The target was a NUDIX hydrolase.

Target sequence: MMKRVFSAGGVVYKFENGDLKILLISTKEGKAWALPKGLIEKGENSKETALREIKEETGIDGKIVDEIGETSYWFVMDGEKYFKTVKYFLVEYTGGEITPQWEINSAEWFSPDEAVEKITYKTDREILKKAIEKIYGQNIKS

Starting binder: MTEEEIIQELANEPVTLDFLRDMLEMAEKNPDRLSFNEPPLDKYVDLYLALDKVPAEKIAAYLRRAIELKEQ

The predicted pose of the binder on its target:
């Protein structure tokens, strides 16, 4: 019997001295770099979840500026089959200082090229590339 | 990790035949949708990172080989 899981997260960006920076988190004892995301809680919509999870995991505040897309995938855990869907938003940095919490080993700002190279999972990389295209297509200000 | 090392690690305890068969079913049904982002134990992180780099179309063959080794 398959269980369904719904999460939301985002690609958080800022411009620092005219340079585009992307926020990634590290997990799994620093072995993996990923986009911030988490489970949608009862009473939340996906946009609320994305902003809450980004704040909780990294300390960063942001605002939703676009929708990037979804990822969906199967995995097996504890004898159960899961189908997980993650909705990703493009999030503009508005404030806060990086303060990683819980399972998050660190969070860092990377250039777009560094972020694409550093990000661990294929599905996250696809989302990240779409985000970068959207940022450049929106008449980026410095 | 090499192909042979990945296959041997999949065949070793505590990975079970039931686990491998479940993964094989999903790999055969839709190989592009099977994810290794969710290792069930910390000790499998390196194995799952290696599996994530394997082309999706090859995953089923790795799983079948591991099942064969485990059934010996």

Every structure and binding outcome here was computed, and none was measured.

## Step 1: E25R

We begin with E25R, in the binder's second helix, where Glu25 formed a salt bridge with target Lys81. Under this swap, predicted affinity went down, so the starting binder remained the parent sequence. No reliable complex emerged, but arginine would presumably repel the lysine that glutamate had attracted.

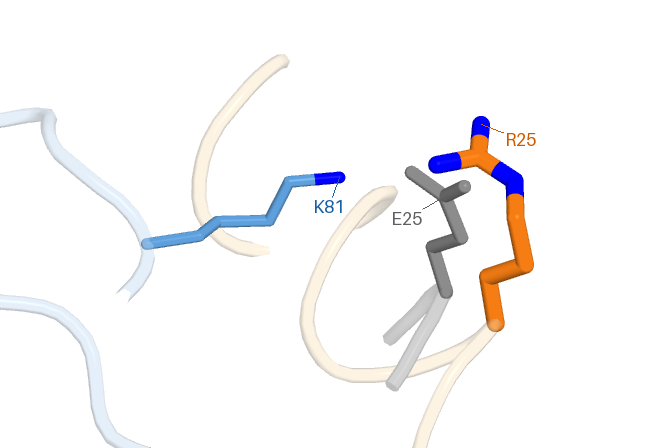
E25R beside target Lys81, with the old side chain gray, the new one orange and target residues blue. Dashes in these pictures mark polar contacts in a single prediction; a bond that most other predictions lack is treated as absent in the text.

## Step 2: R33K

R33K changed a binder loop arginine that packed against target Ser72 and Trp74 and hydrogen-bonded to their backbones. The binder bearing it was predicted to stick about as well as the parent sequence, which stayed. Lysine still bonded to both residues, apparently doing the same job.

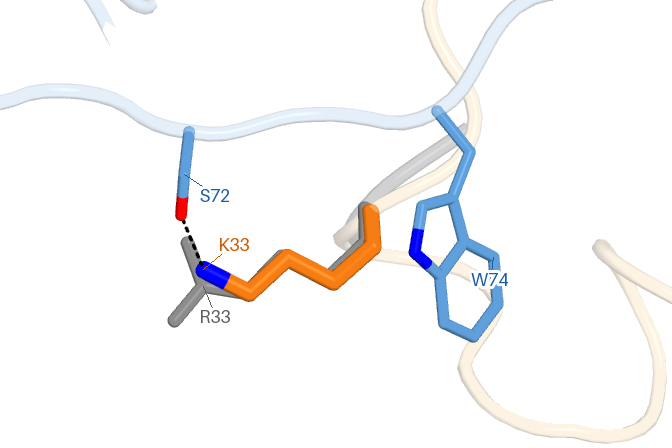
R33K with target Ser72 and Trp74.

## Step 3: R33F, L34F, N37D

Next, R33F, L34F and N37D came together. In the binder's loop, Arg33 had held target Ser72 and Trp74, Leu34 had grazed Trp74, and Asn37 had rested on target Tyr121. Carrying these swaps, the binder formed a far weaker predicted interaction than the parent sequence, and they were dropped. It found no dependable pose, and we cannot divide the blame.

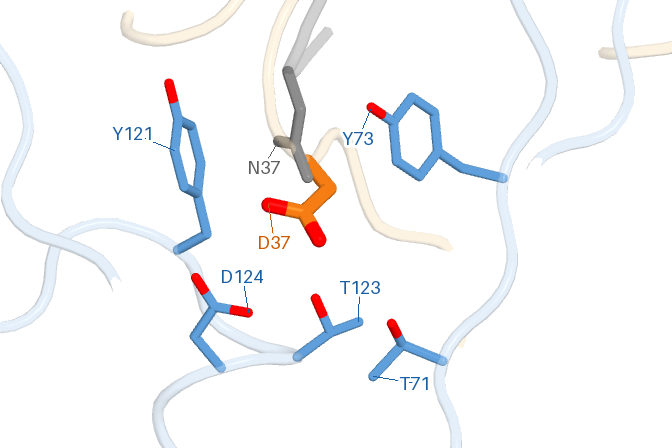
N37D near target Tyr73, Tyr121 and Asp124.

## Step 4: D22P

D22P replaced a second-helix aspartate that touched target Val76 and formed a salt bridge with target Lys81. The prediction: probably indistinguishable from the parent sequence, which was retained. Proline kept the packing without the bridge, while binder Asn37 gained a hydrogen bond to target Tyr121. Perhaps the bridge was dispensable, or gains elsewhere covered its loss.

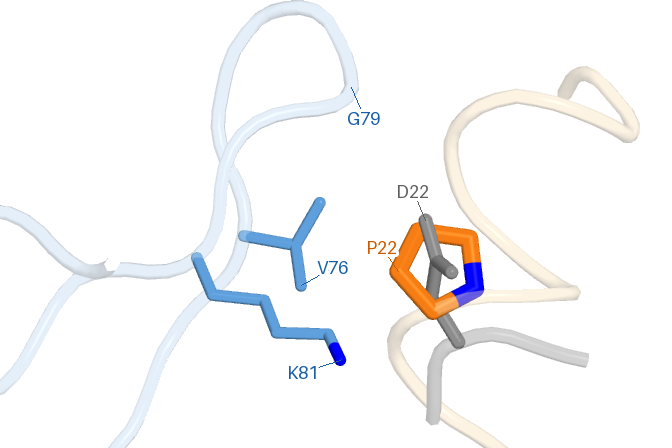
D22P with target Val76, Gly79 and Lys81.

## Step 5: D52W

Now to the third helix and D52W, where binder Asp52 made a backbone hydrogen bond with target Lys122. Edited this way, the binder was expected to bind far less strongly, and the swap was discarded. Its placement became uncertain; possibly tryptophan was too bulky here.

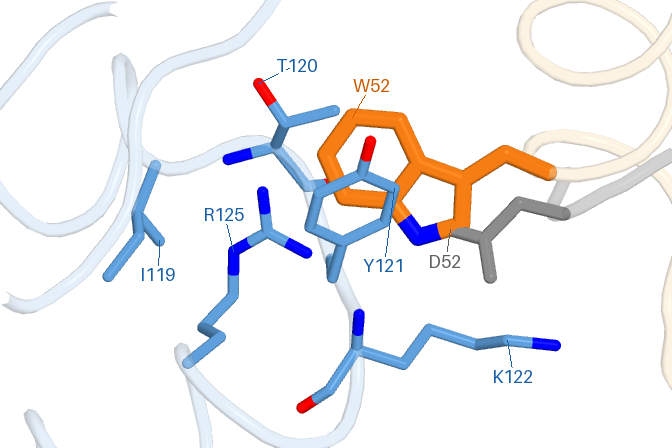
D52W laid onto the earlier design's pose, near target Tyr121, Lys122 and Arg125.

## Step 6: E38R

E38R reversed a charge in the binder's loop, where Glu38 reached the target through a hydrogen bond to Tyr73, packing on Phe75 and a salt bridge to Lys84. Applied to the parent sequence, it strongly disfavored predicted binding and was dropped. No convincing complex formed. As in the first step, arginine facing lysine was the likely trouble.

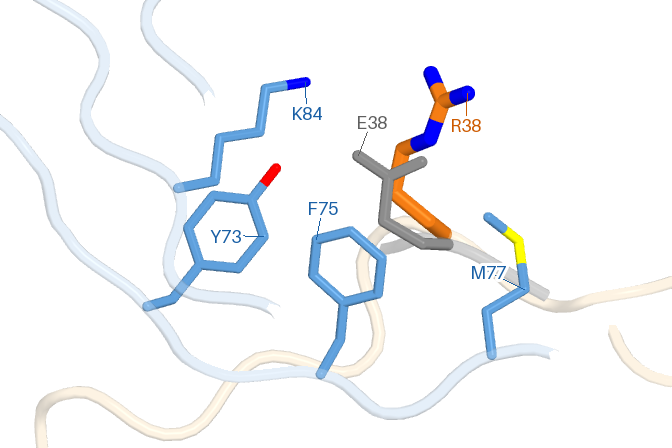
E38R with target Tyr73, Phe75 and Lys84.

## Step 7: D22L

D22L brings us back to binder Asp22, which lay against target Val76 and paired with target Lys81. Under this swap, predicted affinity went up, giving a new parent sequence. Leucine lost the salt bridge but packed on target Val76, Gly79 and Lys81. This patch seemed to reward nonpolar contact, and leucine generally suits a helix better than proline does.

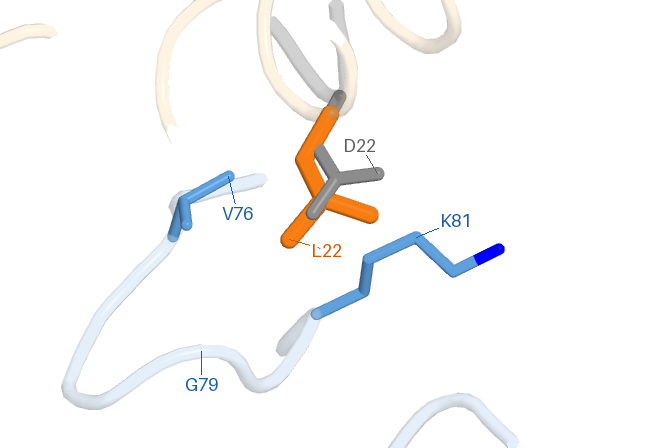
D22L with target Val76, Gly79 and Lys81.

## Step 8: M26T, D46E, K53D

M26T, D46E and K53D spanned the second and third helices. Binder Met26 had packed on target Trp74 and Lys81, binder Asp46 had paired with target Lys31, and binder Lys53 had no lasting partner. The binder bearing them was predicted to stick worse than the parent sequence, and was set aside. Thr26 kept its partners, Glu46 lost the salt bridge, and Asp53 gained one with target Lys122. Binder Glu25 also lost its bridge. Those losses may have outweighed the gain, but no swap was isolated.

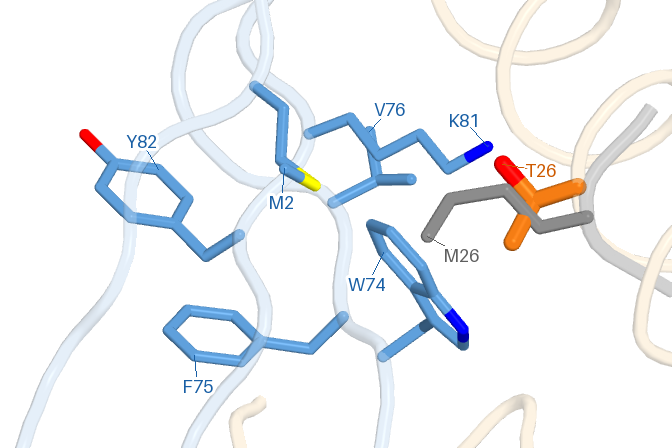
M26T with target Trp74, Val76 and Lys81.

## Step 9: L49F

L49F enlarged a third-helix leucine that leaned on target Tyr121. Carrying it, the binder formed a weaker modelled interaction than the parent sequence, so leucine stayed. Phenylalanine lay against target Thr120 instead, and binder Tyr48 took up contact with Tyr121, suggesting that the ring did not fit leucine's place.

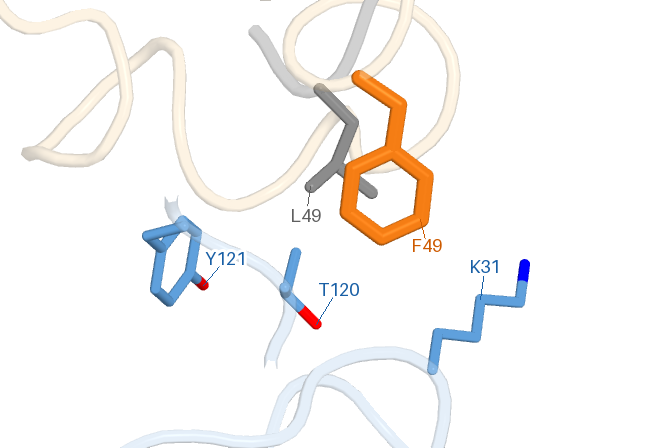
L49F with target Lys31, Thr120 and Tyr121.

## Step 10: M26I

M26I replaced the second-helix methionine lying against target Trp74 and Lys81. The prediction: probably far tighter than the parent sequence, and the swap was carried forward. Isoleucine touched the same residues, while binder Lys29 and Arg33 stopped packing on Trp74, so the contacts did not explain the gain. A stiffer, fully nonpolar side chain may simply have fitted better.

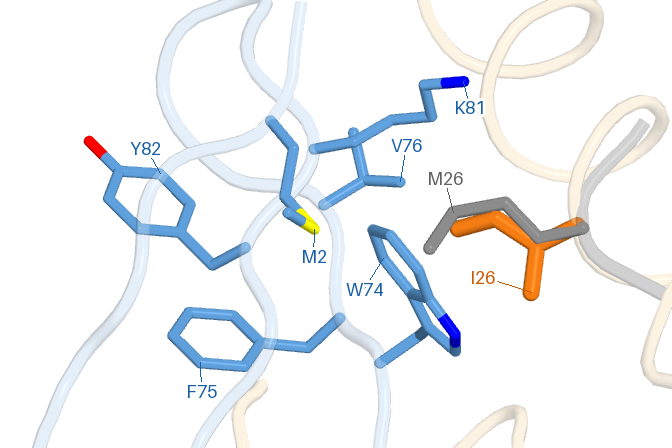
M26I with target Trp74, Val76 and Lys81.

## Step 11: D42E

D42E lengthened a third-helix aspartate sitting near the like charge of target Glu29. So edited, the binder was expected to bind about as strongly, and the parent sequence stood. Glutamate remained close to Glu29, presumably leaving any repulsion unchanged.

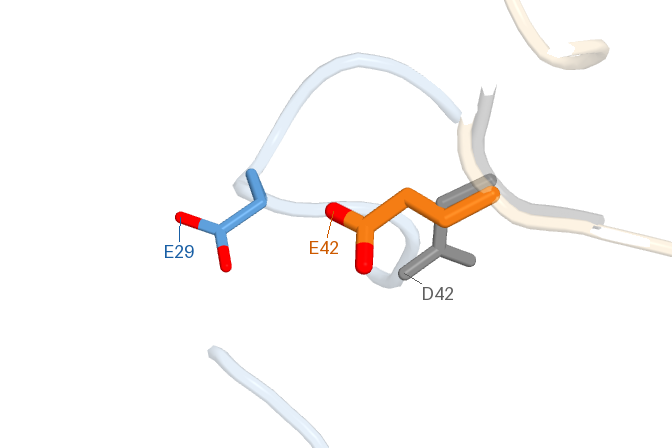
D42E beside target Glu29.

## Step 12: N37D

Here N37D came alone, changing the loop asparagine that rested on target Tyr121. Applied to the parent sequence, it disfavored computed binding and was not kept. Yet aspartate added a hydrogen bond to Tyr121 and a salt bridge to target Lys28, which hardly explained a loss. Nearby shifts may have mattered: binder Pro39 moved from target Lys28 to Met77, which binder Pro40 no longer touched.

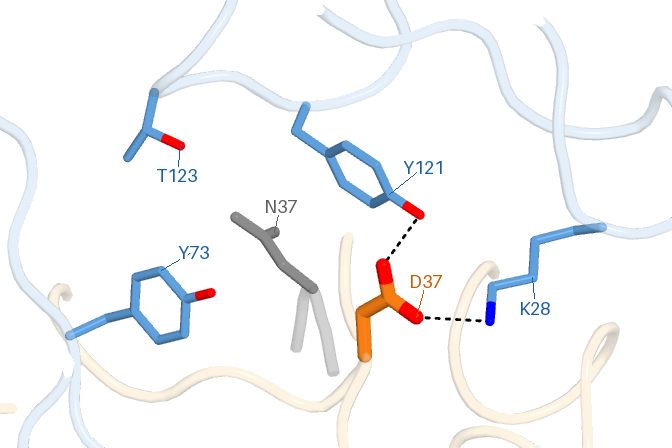
N37D with target Lys28, Tyr73 and Tyr121.

## Step 13: R33V

R33V shortened the loop arginine that bonded to the backbones of target Ser72 and Trp74. Under this swap, predicted affinity fell, and arginine stayed. Valine kept the backbone pairing with Trp74 and packed against it, but lost the Ser72 bond. That bond probably needed a long, polar side chain, such as arginine or lysine.

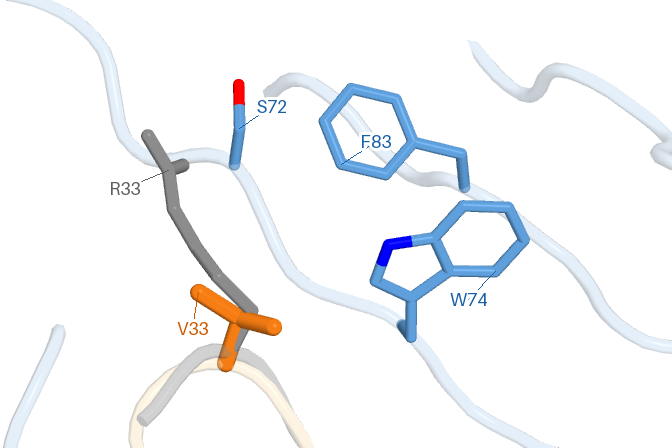
R33V with target Ser72, Trp74 and Phe83.

## Step 14: V45A

V45A trimmed a third-helix valine nestled against target Lys28 and Lys31. The binder bearing it was predicted to stick far worse than the parent sequence, and was dropped. Alanine only brushed Lys28. Remember that lysine has a long hydrocarbon stem; valine's packing against those stems was probably what the binder missed.

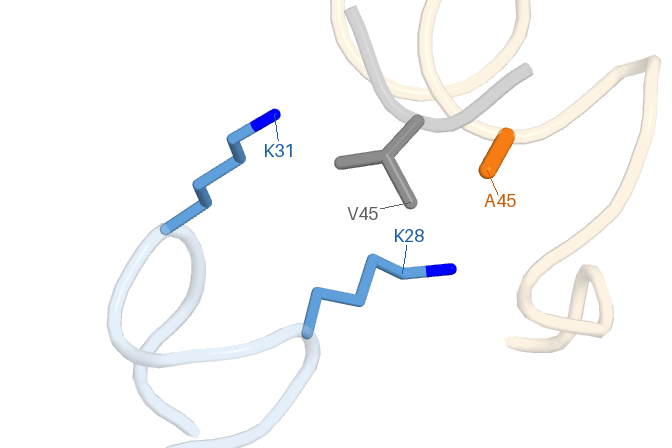
V45A with target Lys28 and Lys31.

## Step 15: R33K, N37S, K43S

R33K, N37S and K43S arrived together. Binder Arg33 had bonded to target Ser72 and Trp74, binder Asn37 had touched target Tyr121, and Lys43, in the binder's third helix, had no regular contact. Carrying these swaps, the binder formed a stronger predicted interaction and became the parent sequence. Lys33 kept both partners, Ser37 stayed on Tyr121 and added a backbone hydrogen bond to target Lys28, and Ser43 remained unengaged. The new bond may have helped, but no single swap could be credited.

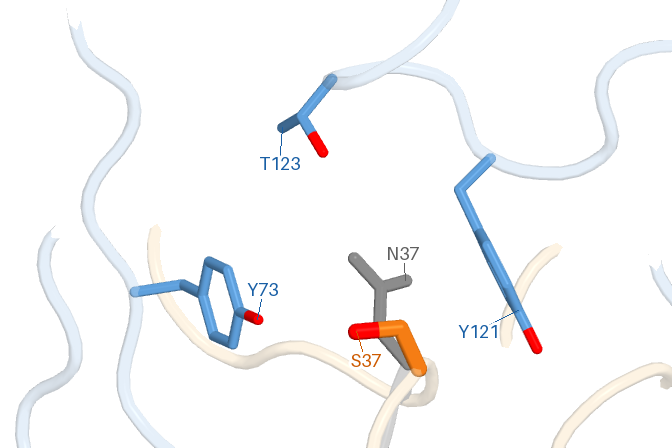
N37S with target Tyr73, Tyr121 and Thr123.

## Step 16: L22K

L22K placed a charge where binder Leu22 had covered target Val76, Gly79 and Lys81. The prediction: probably far looser than the parent sequence, so leucine stayed. Lysine still touched Val76 and bonded to Gly79's backbone, but left Lys81, plausibly through repulsion. Farther along, binder Lys33 and Glu38 lost their hydrogen bonds to target Ser72 and Tyr73, respectively.

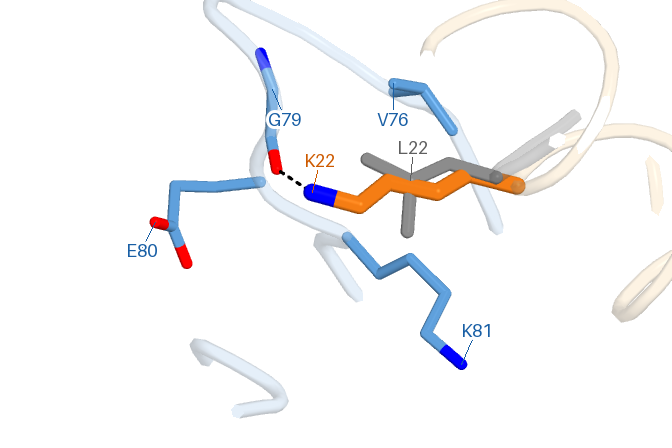
L22K with target Val76, Gly79, Glu80 and Lys81.

## Step 17: E25D

E25D shortened the second-helix glutamate paired with target Lys81. With this swap, the binder was expected to bind about as strongly, and the parent sequence was kept. Aspartate preserved the salt bridge, suggesting that charge mattered more here than length.

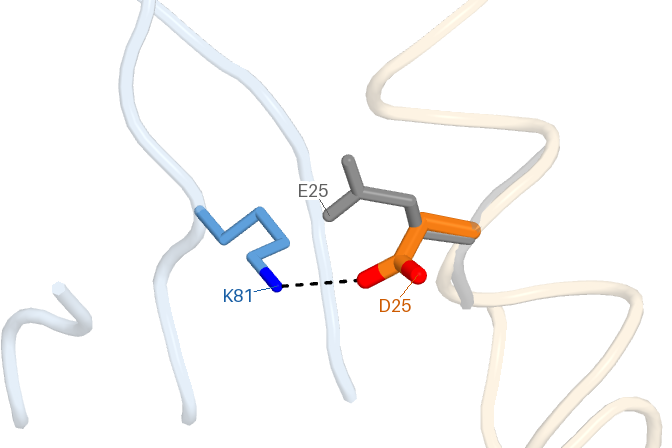
E25D beside target Lys81.

## Step 18: L49F

L49F returned, with binder Leu49 now touching target Lys31 as well as Tyr121. Applied to this parent sequence, it sharply disfavored predicted binding and was discarded. No trustworthy pose was found, again consistent with a site too cramped for the ring.

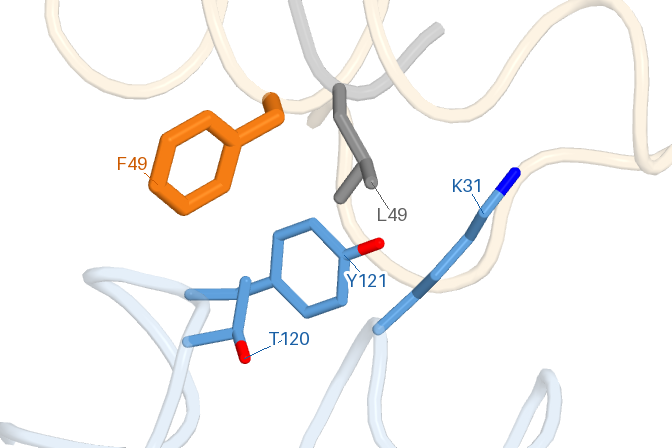
L49F with target Lys31, Thr120 and Tyr121.

## What the predictions favored

The best design came from step 15. It carried D22L, M26I, R33K, N37S and K43S, and was predicted to bind far better than the start, with a confidently modelled interface.

Final binder: MTEEEIIQELANEPVTLDFLRLMLEIAEKNPDKLSFSEPPLDSYVDLYLALDKVPAEKIAAYLRRAIELKEQ

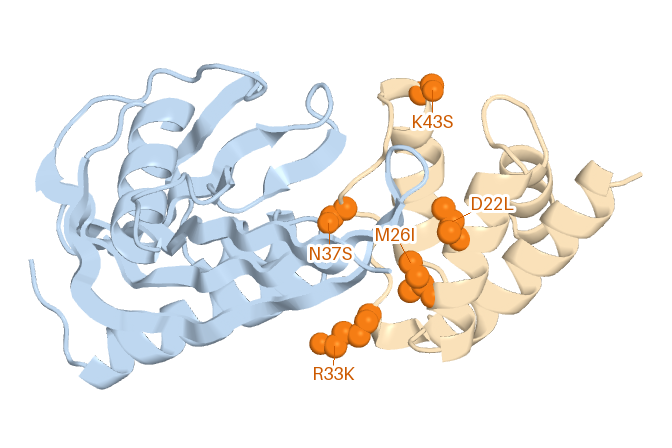
The final complex, with the target pale blue, the binder pale orange and side chains that differ from the start as orange spheres.

So what did this target want? In the binder's second helix, the predictions favored nonpolar Leu22 and Ile26 against target Trp74, Val76 and Lys81, with an acid at position 25 to meet that lysine's charge. In the binder's loop, which paired with the backbone of target Trp74, they favored a long hydrogen-bond donor at 33, a small neutral residue at 37, and glutamate at 38 facing target Lys84. In the third helix, they favored medium-sized aliphatic side chains: binder Val45 on target Lys28, and binder Leu49 on target Tyr121.

They argued against positive charge at binder positions 22, 25 and 38, aspartate at 37, shrinking 33 or 45, and large aromatic rings at 49 or 52.